Designing a minibinder against mouse TIFAB

A glycine, the one amino acid without a side chain, lies in a target loop between an asparagine and a leucine, leaving its backbone open to a partner. The target is mouse TRAF-interacting protein with FHA domain-containing protein B (TIFAB), and the binder is a 69-residue protein with three helices. Every structure and outcome here comes from computation, not measurement.

Target sequence: MERPLTVLQVSLYHPTQGPVAFAHVPQQLQHDASRLLVGRGQNTHLQLQLPQLSRYHLSLEPYLEKGSSLLAFCLKVLTRKSCVWVNGLPLRYLEQVPLGTINRISFSGIQMLVRKEGGASLETFVCYFHLSPSPLIYRPKAQETDE

Starting binder: SKEYEEFLLEFVDATPADALENIRYSLAYLIQIYKNAKKAGDKKDKKYFKHYLKMFRRALKLYERKAAQ

The predicted pose of the binder on its target:
Amino acid sequence: MERPLTVLQVSLYHPTQGPVAFAHVPQQLQHDASRLLVGRGQNTHLQLQLPQLSRYHLSLEPYLEKGSSLLAFCLKVLTRKSCVWVNGLPLRYLEQVPLGTINRISFSGIQMLVRKEGGASLETFVCYFHLSPSPLIYRPKAQETDE
Amino acid sequence: SKEYEEFLLEFVDATPADALENIRYSLAYLIQIYKNAKKAGDKKDKKYFKHYLKMFRRALKLYERKAAQ
């Protein structure tokens, strides 16, 4: 049986510190179906070089939904320092949310867009990382007030 | 409001169906954590999560209409 791999397409952006922050980000990472750690620490799978990040800031955690043949993911916050925003939802330490097909994630000035693609592989998944030269979040006149 | 309009920017790159999926998941989460805060007597968390509940409920109605078109 041809089973396409489960894929996460991950775009990353930081407005001023991208070259430093993302210096250790690989083009791709194949990972077993265990949690993927994100943070400043050398022991993380996605290492991001910003001093305001915790060593273990968040994790992407694969799981099998009951009755599903597809790998699902949740995001869990590991930092005590600040919120992690997922699709407009502020998450704090140890809070978590399941990820959908497309997910806008913001933390410590980093914008991360995660799109789940691909097939039914359950033992591994592949992340493809893309460094964006432009913002992933649109922000028009943020200080105006209206009804 | 300004805050609600900025909040809606979180969904501009999603299809209406994908945005609706994310909104529904967030509402289910918020309802549970709000109930837990209420049960624990945590007035600060109750107010905090009620604020987000209101925004996501409003966005739900908007995206239900968008997905129906």

At the start, binder helix 1 lies against target Asn87 and Gly88, helix 2 reaches from target Leu89 to Ile102, and helix 3 covers Gly88 to Arg92. Each variant is made from the working design, the best so far, and compared with it.

Problem: What does Phe56→Ser, in binder helix 3, do to the starting design?

Solution: The variant scores far below it and is set aside. The phenyl ring rests on target Gly88 and Leu89, and with serine the binder cannot be placed reliably. Losing that nonpolar cover may be more than this particular interface can tolerate.

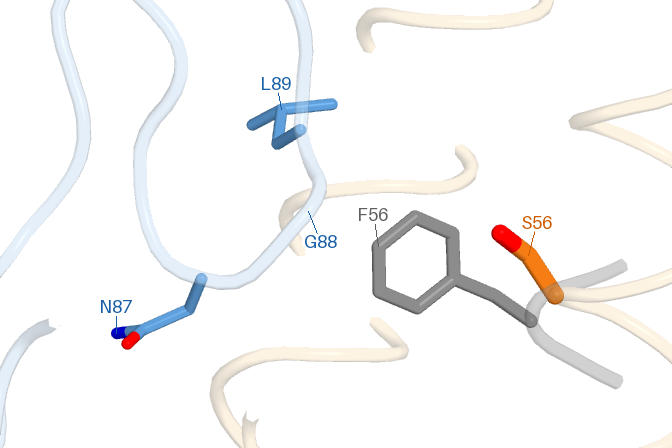
Phe56→Ser, with the old side chain gray, the new one orange, and target Asn87, Gly88 and Leu89 blue. Dashes in these pictures mark polar contacts in a single prediction; the text follows the consensus of the predictions, so the two can differ.

Problem: How does Tyr25→Lys in helix 2 fare?

Solution: It is predicted to bind better and becomes the working design. Tyrosine touches target Pro98, whereas lysine extends along Pro98, Leu99 and Gly100, perhaps because a flexible chain follows the loop more easily. Binder Tyr29 gains target Gln96, although contacts with target Thr101, Pro90 and Trp85 are lost elsewhere.

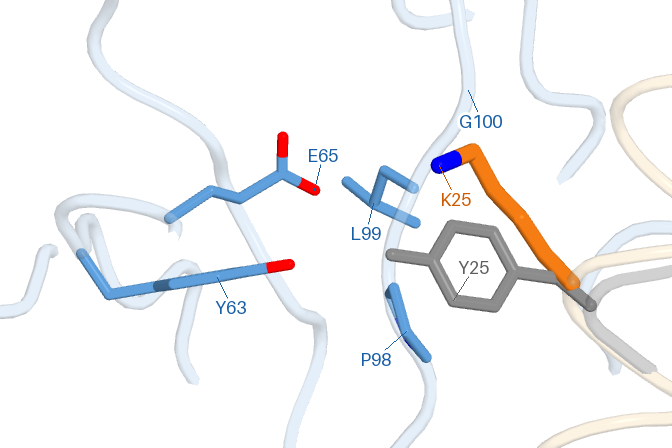
Tyr25→Lys beside target Pro98, Leu99 and Gly100.

Problem: What follows from Glu10→Ala in helix 1?

Solution: It scores slightly above the working design and is kept. Glutamate touches target Gly88 and forms a salt bridge with Arg139, while alanine sits against Asn87. Binder Tyr48 also loses target Arg92. These contacts do not readily explain the gain.

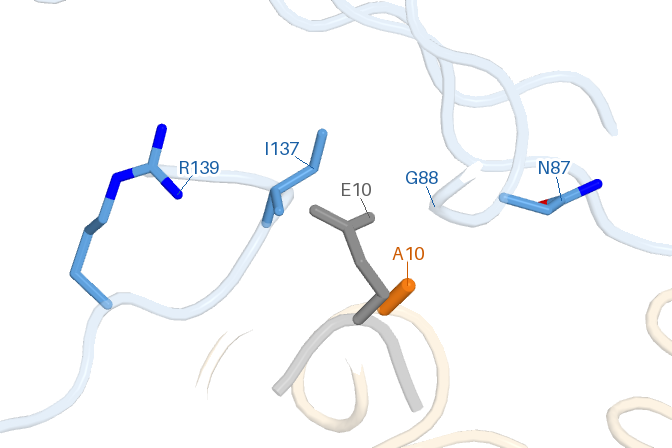
Glu10→Ala with target Asn87, Gly88, Ile137 and Arg139.

Problem: What happens with Ala17→Ser/Asn22→Ala/Tyr52→Leu, across helices 2 and 3?

Solution: The combination is expected to hurt greatly and is dropped. Beforehand, binder Ala17 has no steady partner, Tyr52 meets target Pro90, and Asn22 touches target Asn87 while hydrogen bonding to the Ile102 backbone. Afterward, no dependable arrangement emerges. Removing the polar amide is a plausible cause, but it is not tested alone.

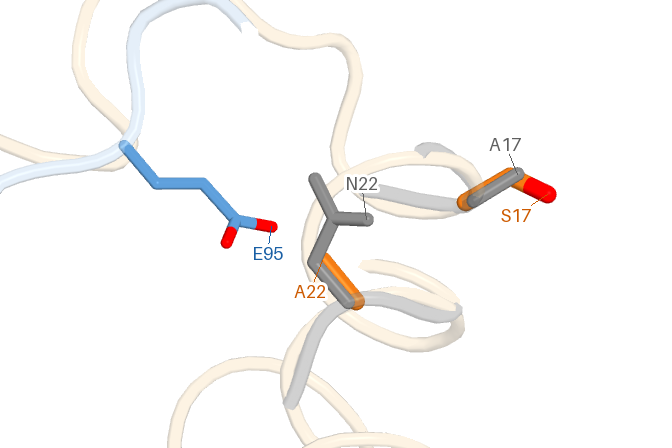
Asn22→Ala and Ala17→Ser with target Glu95, the old binder laid onto the new pose.

Problem: How does Asn22→Tyr do on its own?

Solution: It scores far below the working design, so asparagine stays. The binding geometry becomes uncertain, suggesting that a large ring cannot fit where the short amide meets target Asn87 and the Ile102 backbone.

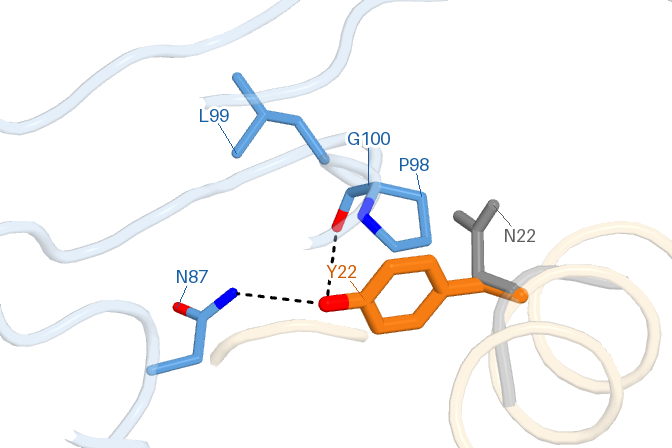
Asn22→Tyr with target Asn87, Pro98, Leu99 and Gly100, the old binder laid onto the new pose.

Problem: One turn along helix 2, what does Ser26→Trp do?

Solution: It is predicted to bind far worse and is discarded. Serine only grazes target Leu89 and Val97, and tryptophan yields no convincing complex. Nonpolar neighbors could suit an indole ring, but there is probably too little room.

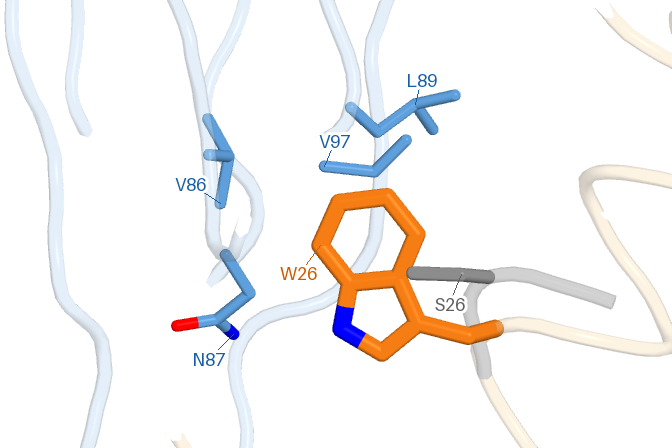
Ser26→Trp among target Val86, Asn87, Leu89 and Val97.

Problem: Where does Asp13→Gly/Asn22→Ala/Tyr29→Phe, in the first loop and helix 2, rank?

Solution: It scores far below the working design, which stands. Binder Asp13 originally touches target Tyr138, and Tyr29 lies across Leu89, Leu91 and Glu95 to Val97, hydrogen bonding to Glu95. The variant has no trustworthy placement. Losing hydrogen bonds from both positions 22 and 29 may contribute, as may a looser loop.

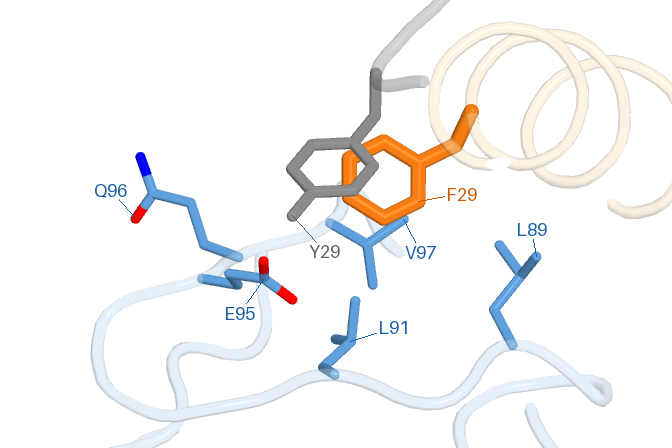
Tyr29→Phe with target Leu89, Leu91, Glu95, Gln96 and Val97.

Problem: What is the effect of Glu6→Lys/Phe7→Met/Tyr29→Phe, across helices 1 and 2?

Solution: This set is expected to hurt greatly and is not kept. Binder Glu6 has no stable contact to lose, but the Phe7 ring covers target Gly88 and the Tyr29 hydroxyl bonds to Glu95. With both groups gone, the binder's position is unresolved. Flat rings suit exposed glycine backbone, so methionine may be a poor substitute.

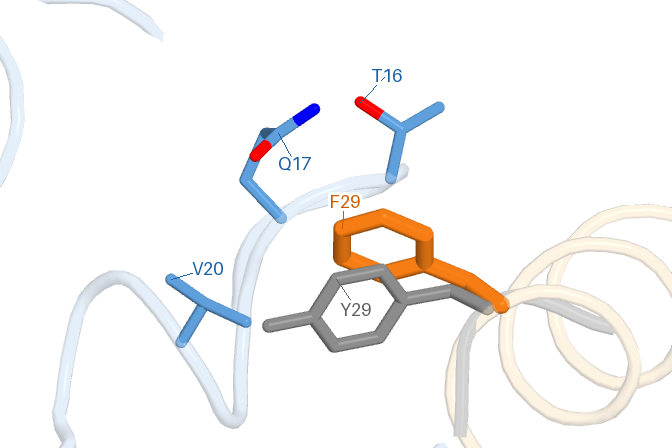
Tyr29→Phe with target Thr16, Gln17 and Val20, the old binder laid onto the new pose.

Problem: What is the effect of Glu6→Lys/Tyr29→Phe/Phe49→Tyr, across all three helices?

Solution: It scores above the working design and replaces it. Binder Lys6 forms a salt bridge with target Asp146, though it nears the like charge of Arg139. Phe29 still meets target Leu89, Leu91 and Glu95, without the hydrogen bond. Binder position 49 goes from simply touching Arg92 to hydrogen bonding with Arg92 and Glu95, and neighboring Tyr48 regains Arg92.

The two mutations shared with the previous variant are therefore tolerable here. The difference could come from retaining Phe7, from Tyr49 taking over the bond to Glu95, or both.

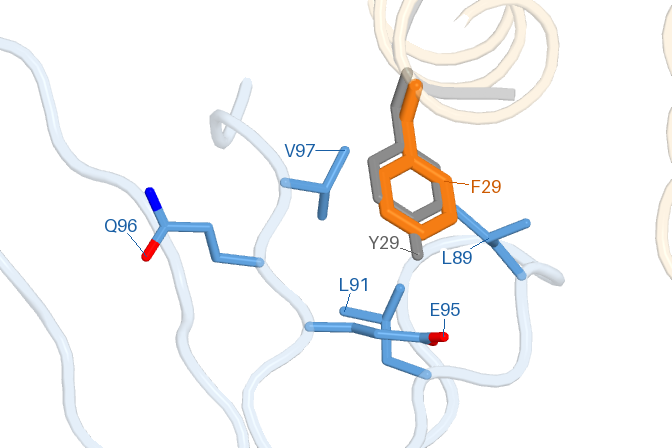
Tyr29→Phe beside target Leu89, Leu91 and Glu95 to Val97.

Problem: How does Ala14→Met/Ile33→Lys/Tyr52→Leu, in the first loop and helices 2 and 3, compare?

Solution: It is expected to help slightly, and all three mutations carry forward. Alanine hardly reaches target Arg104, while methionine finds nonpolar Ile102. Lysine turns a simple contact with target Glu95 into a salt bridge, and leucine keeps tyrosine's contact with Pro90. Binder Ser26 settles against target Leu89, but Tyr49 loses its bond to Arg92. No single mutation can take the credit.

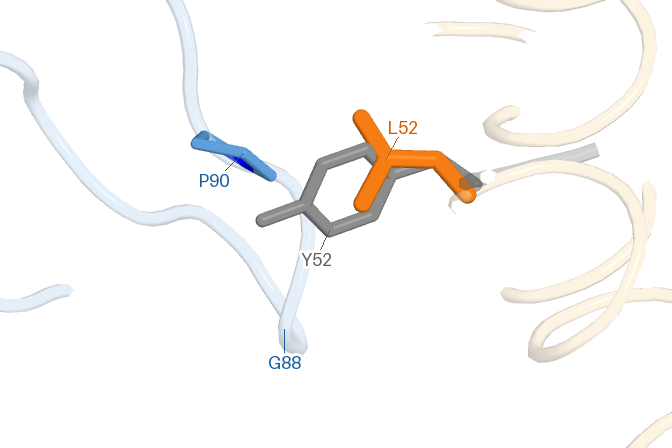
Tyr52→Leu with target Gly88 and Pro90.

Problem: In this background, what does Phe56→Asn do?

Solution: It scores about level with the working design, so phenylalanine remains. Asparagine gives up target Gly88 and Leu89, and binder Asp18 loses Ile102, while helix 1 picks up target Arg139 and Glu147. The contrast with serine is unexplained, though the intervening mutations may have made the ring less necessary.

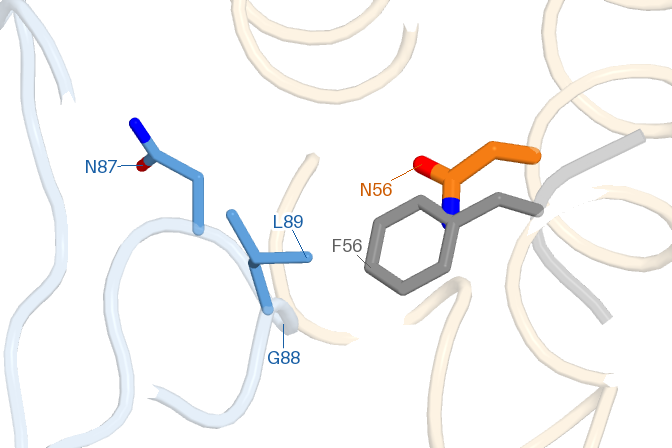
Phe56→Asn with target Asn87, Gly88 and Leu89.

Problem: What comes of Asn22→His in helix 2?

Solution: It is predicted to bind slightly worse and is passed over. Histidine still touches target Asn87 and bonds to its backbone, but loses asparagine's bond to the Ile102 backbone. Binder Phe11, Met14 and Asp18 lose contacts too, suggesting that the ring nudges its surroundings apart.

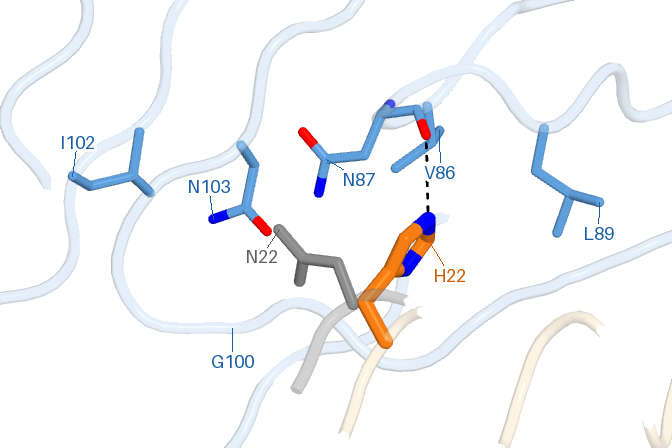
Asn22→His with target Asn87, Gly100, Ile102 and Asn103.

Problem: How does Leu9→Phe/Asn22→Gln/Asp45→Trp, one mutation per helix, fare?

Solution: It scores below the working design and is left behind. Phenylalanine meets target Ile137 and Tyr138, where leucine only brushes Arg104 and Ile137. Glutamine loses asparagine's hydrogen bonds, and tryptophan trades a salt bridge with target Arg92 for contact with Cys83 and Arg92. Either polar loss could outweigh the added packing.

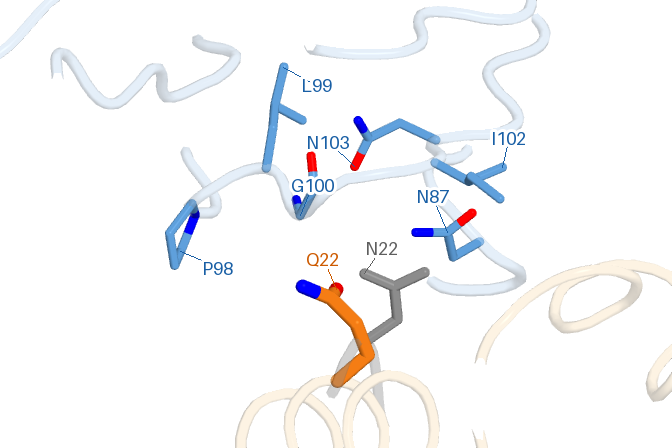
Asn22→Gln with target Asn87, Pro98 to Gly100, and Ile102.

Problem: And what of Asn22→Ser?

Solution: Predicted binding is about unchanged, and asparagine is retained. Serine keeps the hydrogen bond to target Asn87 but not the one to the Ile102 backbone, while binder Lys6 gains target Pro140 and Thr145. A small polar side chain that engages Asn87 seems sufficient.

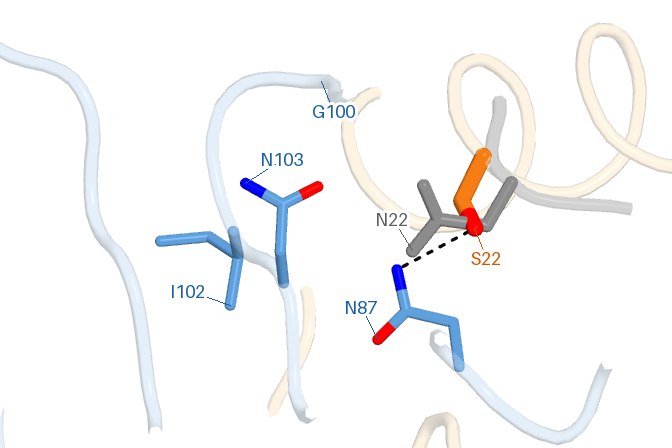
Asn22→Ser with target Asn87, Gly100, Ile102 and Asn103.

The best design overall carries Glu6→Lys/Glu10→Ala/Ala14→Met/Tyr25→Lys/Tyr29→Phe/Ile33→Lys/Phe49→Tyr/Tyr52→Leu. It scores far above the start, and its interface is predicted with confidence.

Final binder: SKEYEKFLLAFVDMTPADALENIRKSLAFLIQKYKNAKKAGDKKDKKYYKHLLKMFRRALKLYERKAAQ

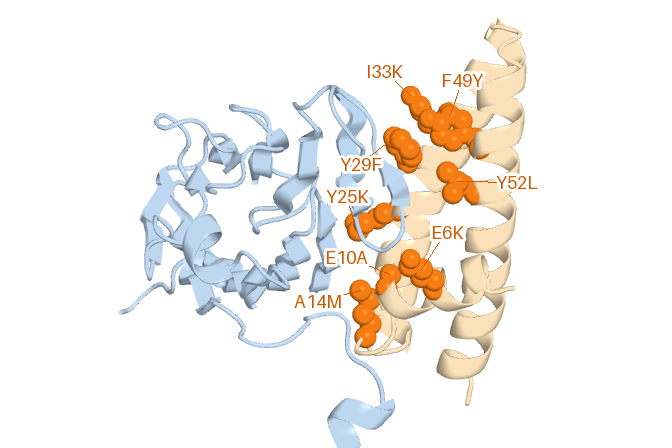
The final complex, with the target pale blue, the binder pale orange and side chains that differ from the start as orange spheres.

The predictions favor nonpolar cover over target Gly88 to Leu91, supplied by binder Phe7, Phe29, Leu30, Leu52 and Phe56, although the need for Phe56 appears to depend on context. At binder position 22 they favor a short hydrogen-bonding partner for target Asn87, either asparagine or serine, and at position 25 lysine over tyrosine along target Pro98 to Gly100. The target's charges are met by complementary groups, with binder Asp45 facing Arg92, and Lys33 and Tyr49 facing Glu95, though these are tested only in combinations.

The predictions disfavor bulky rings at binder positions 22 and 26. More tentatively, they argue against replacing Phe7 or leaving target Glu95 without a polar partner.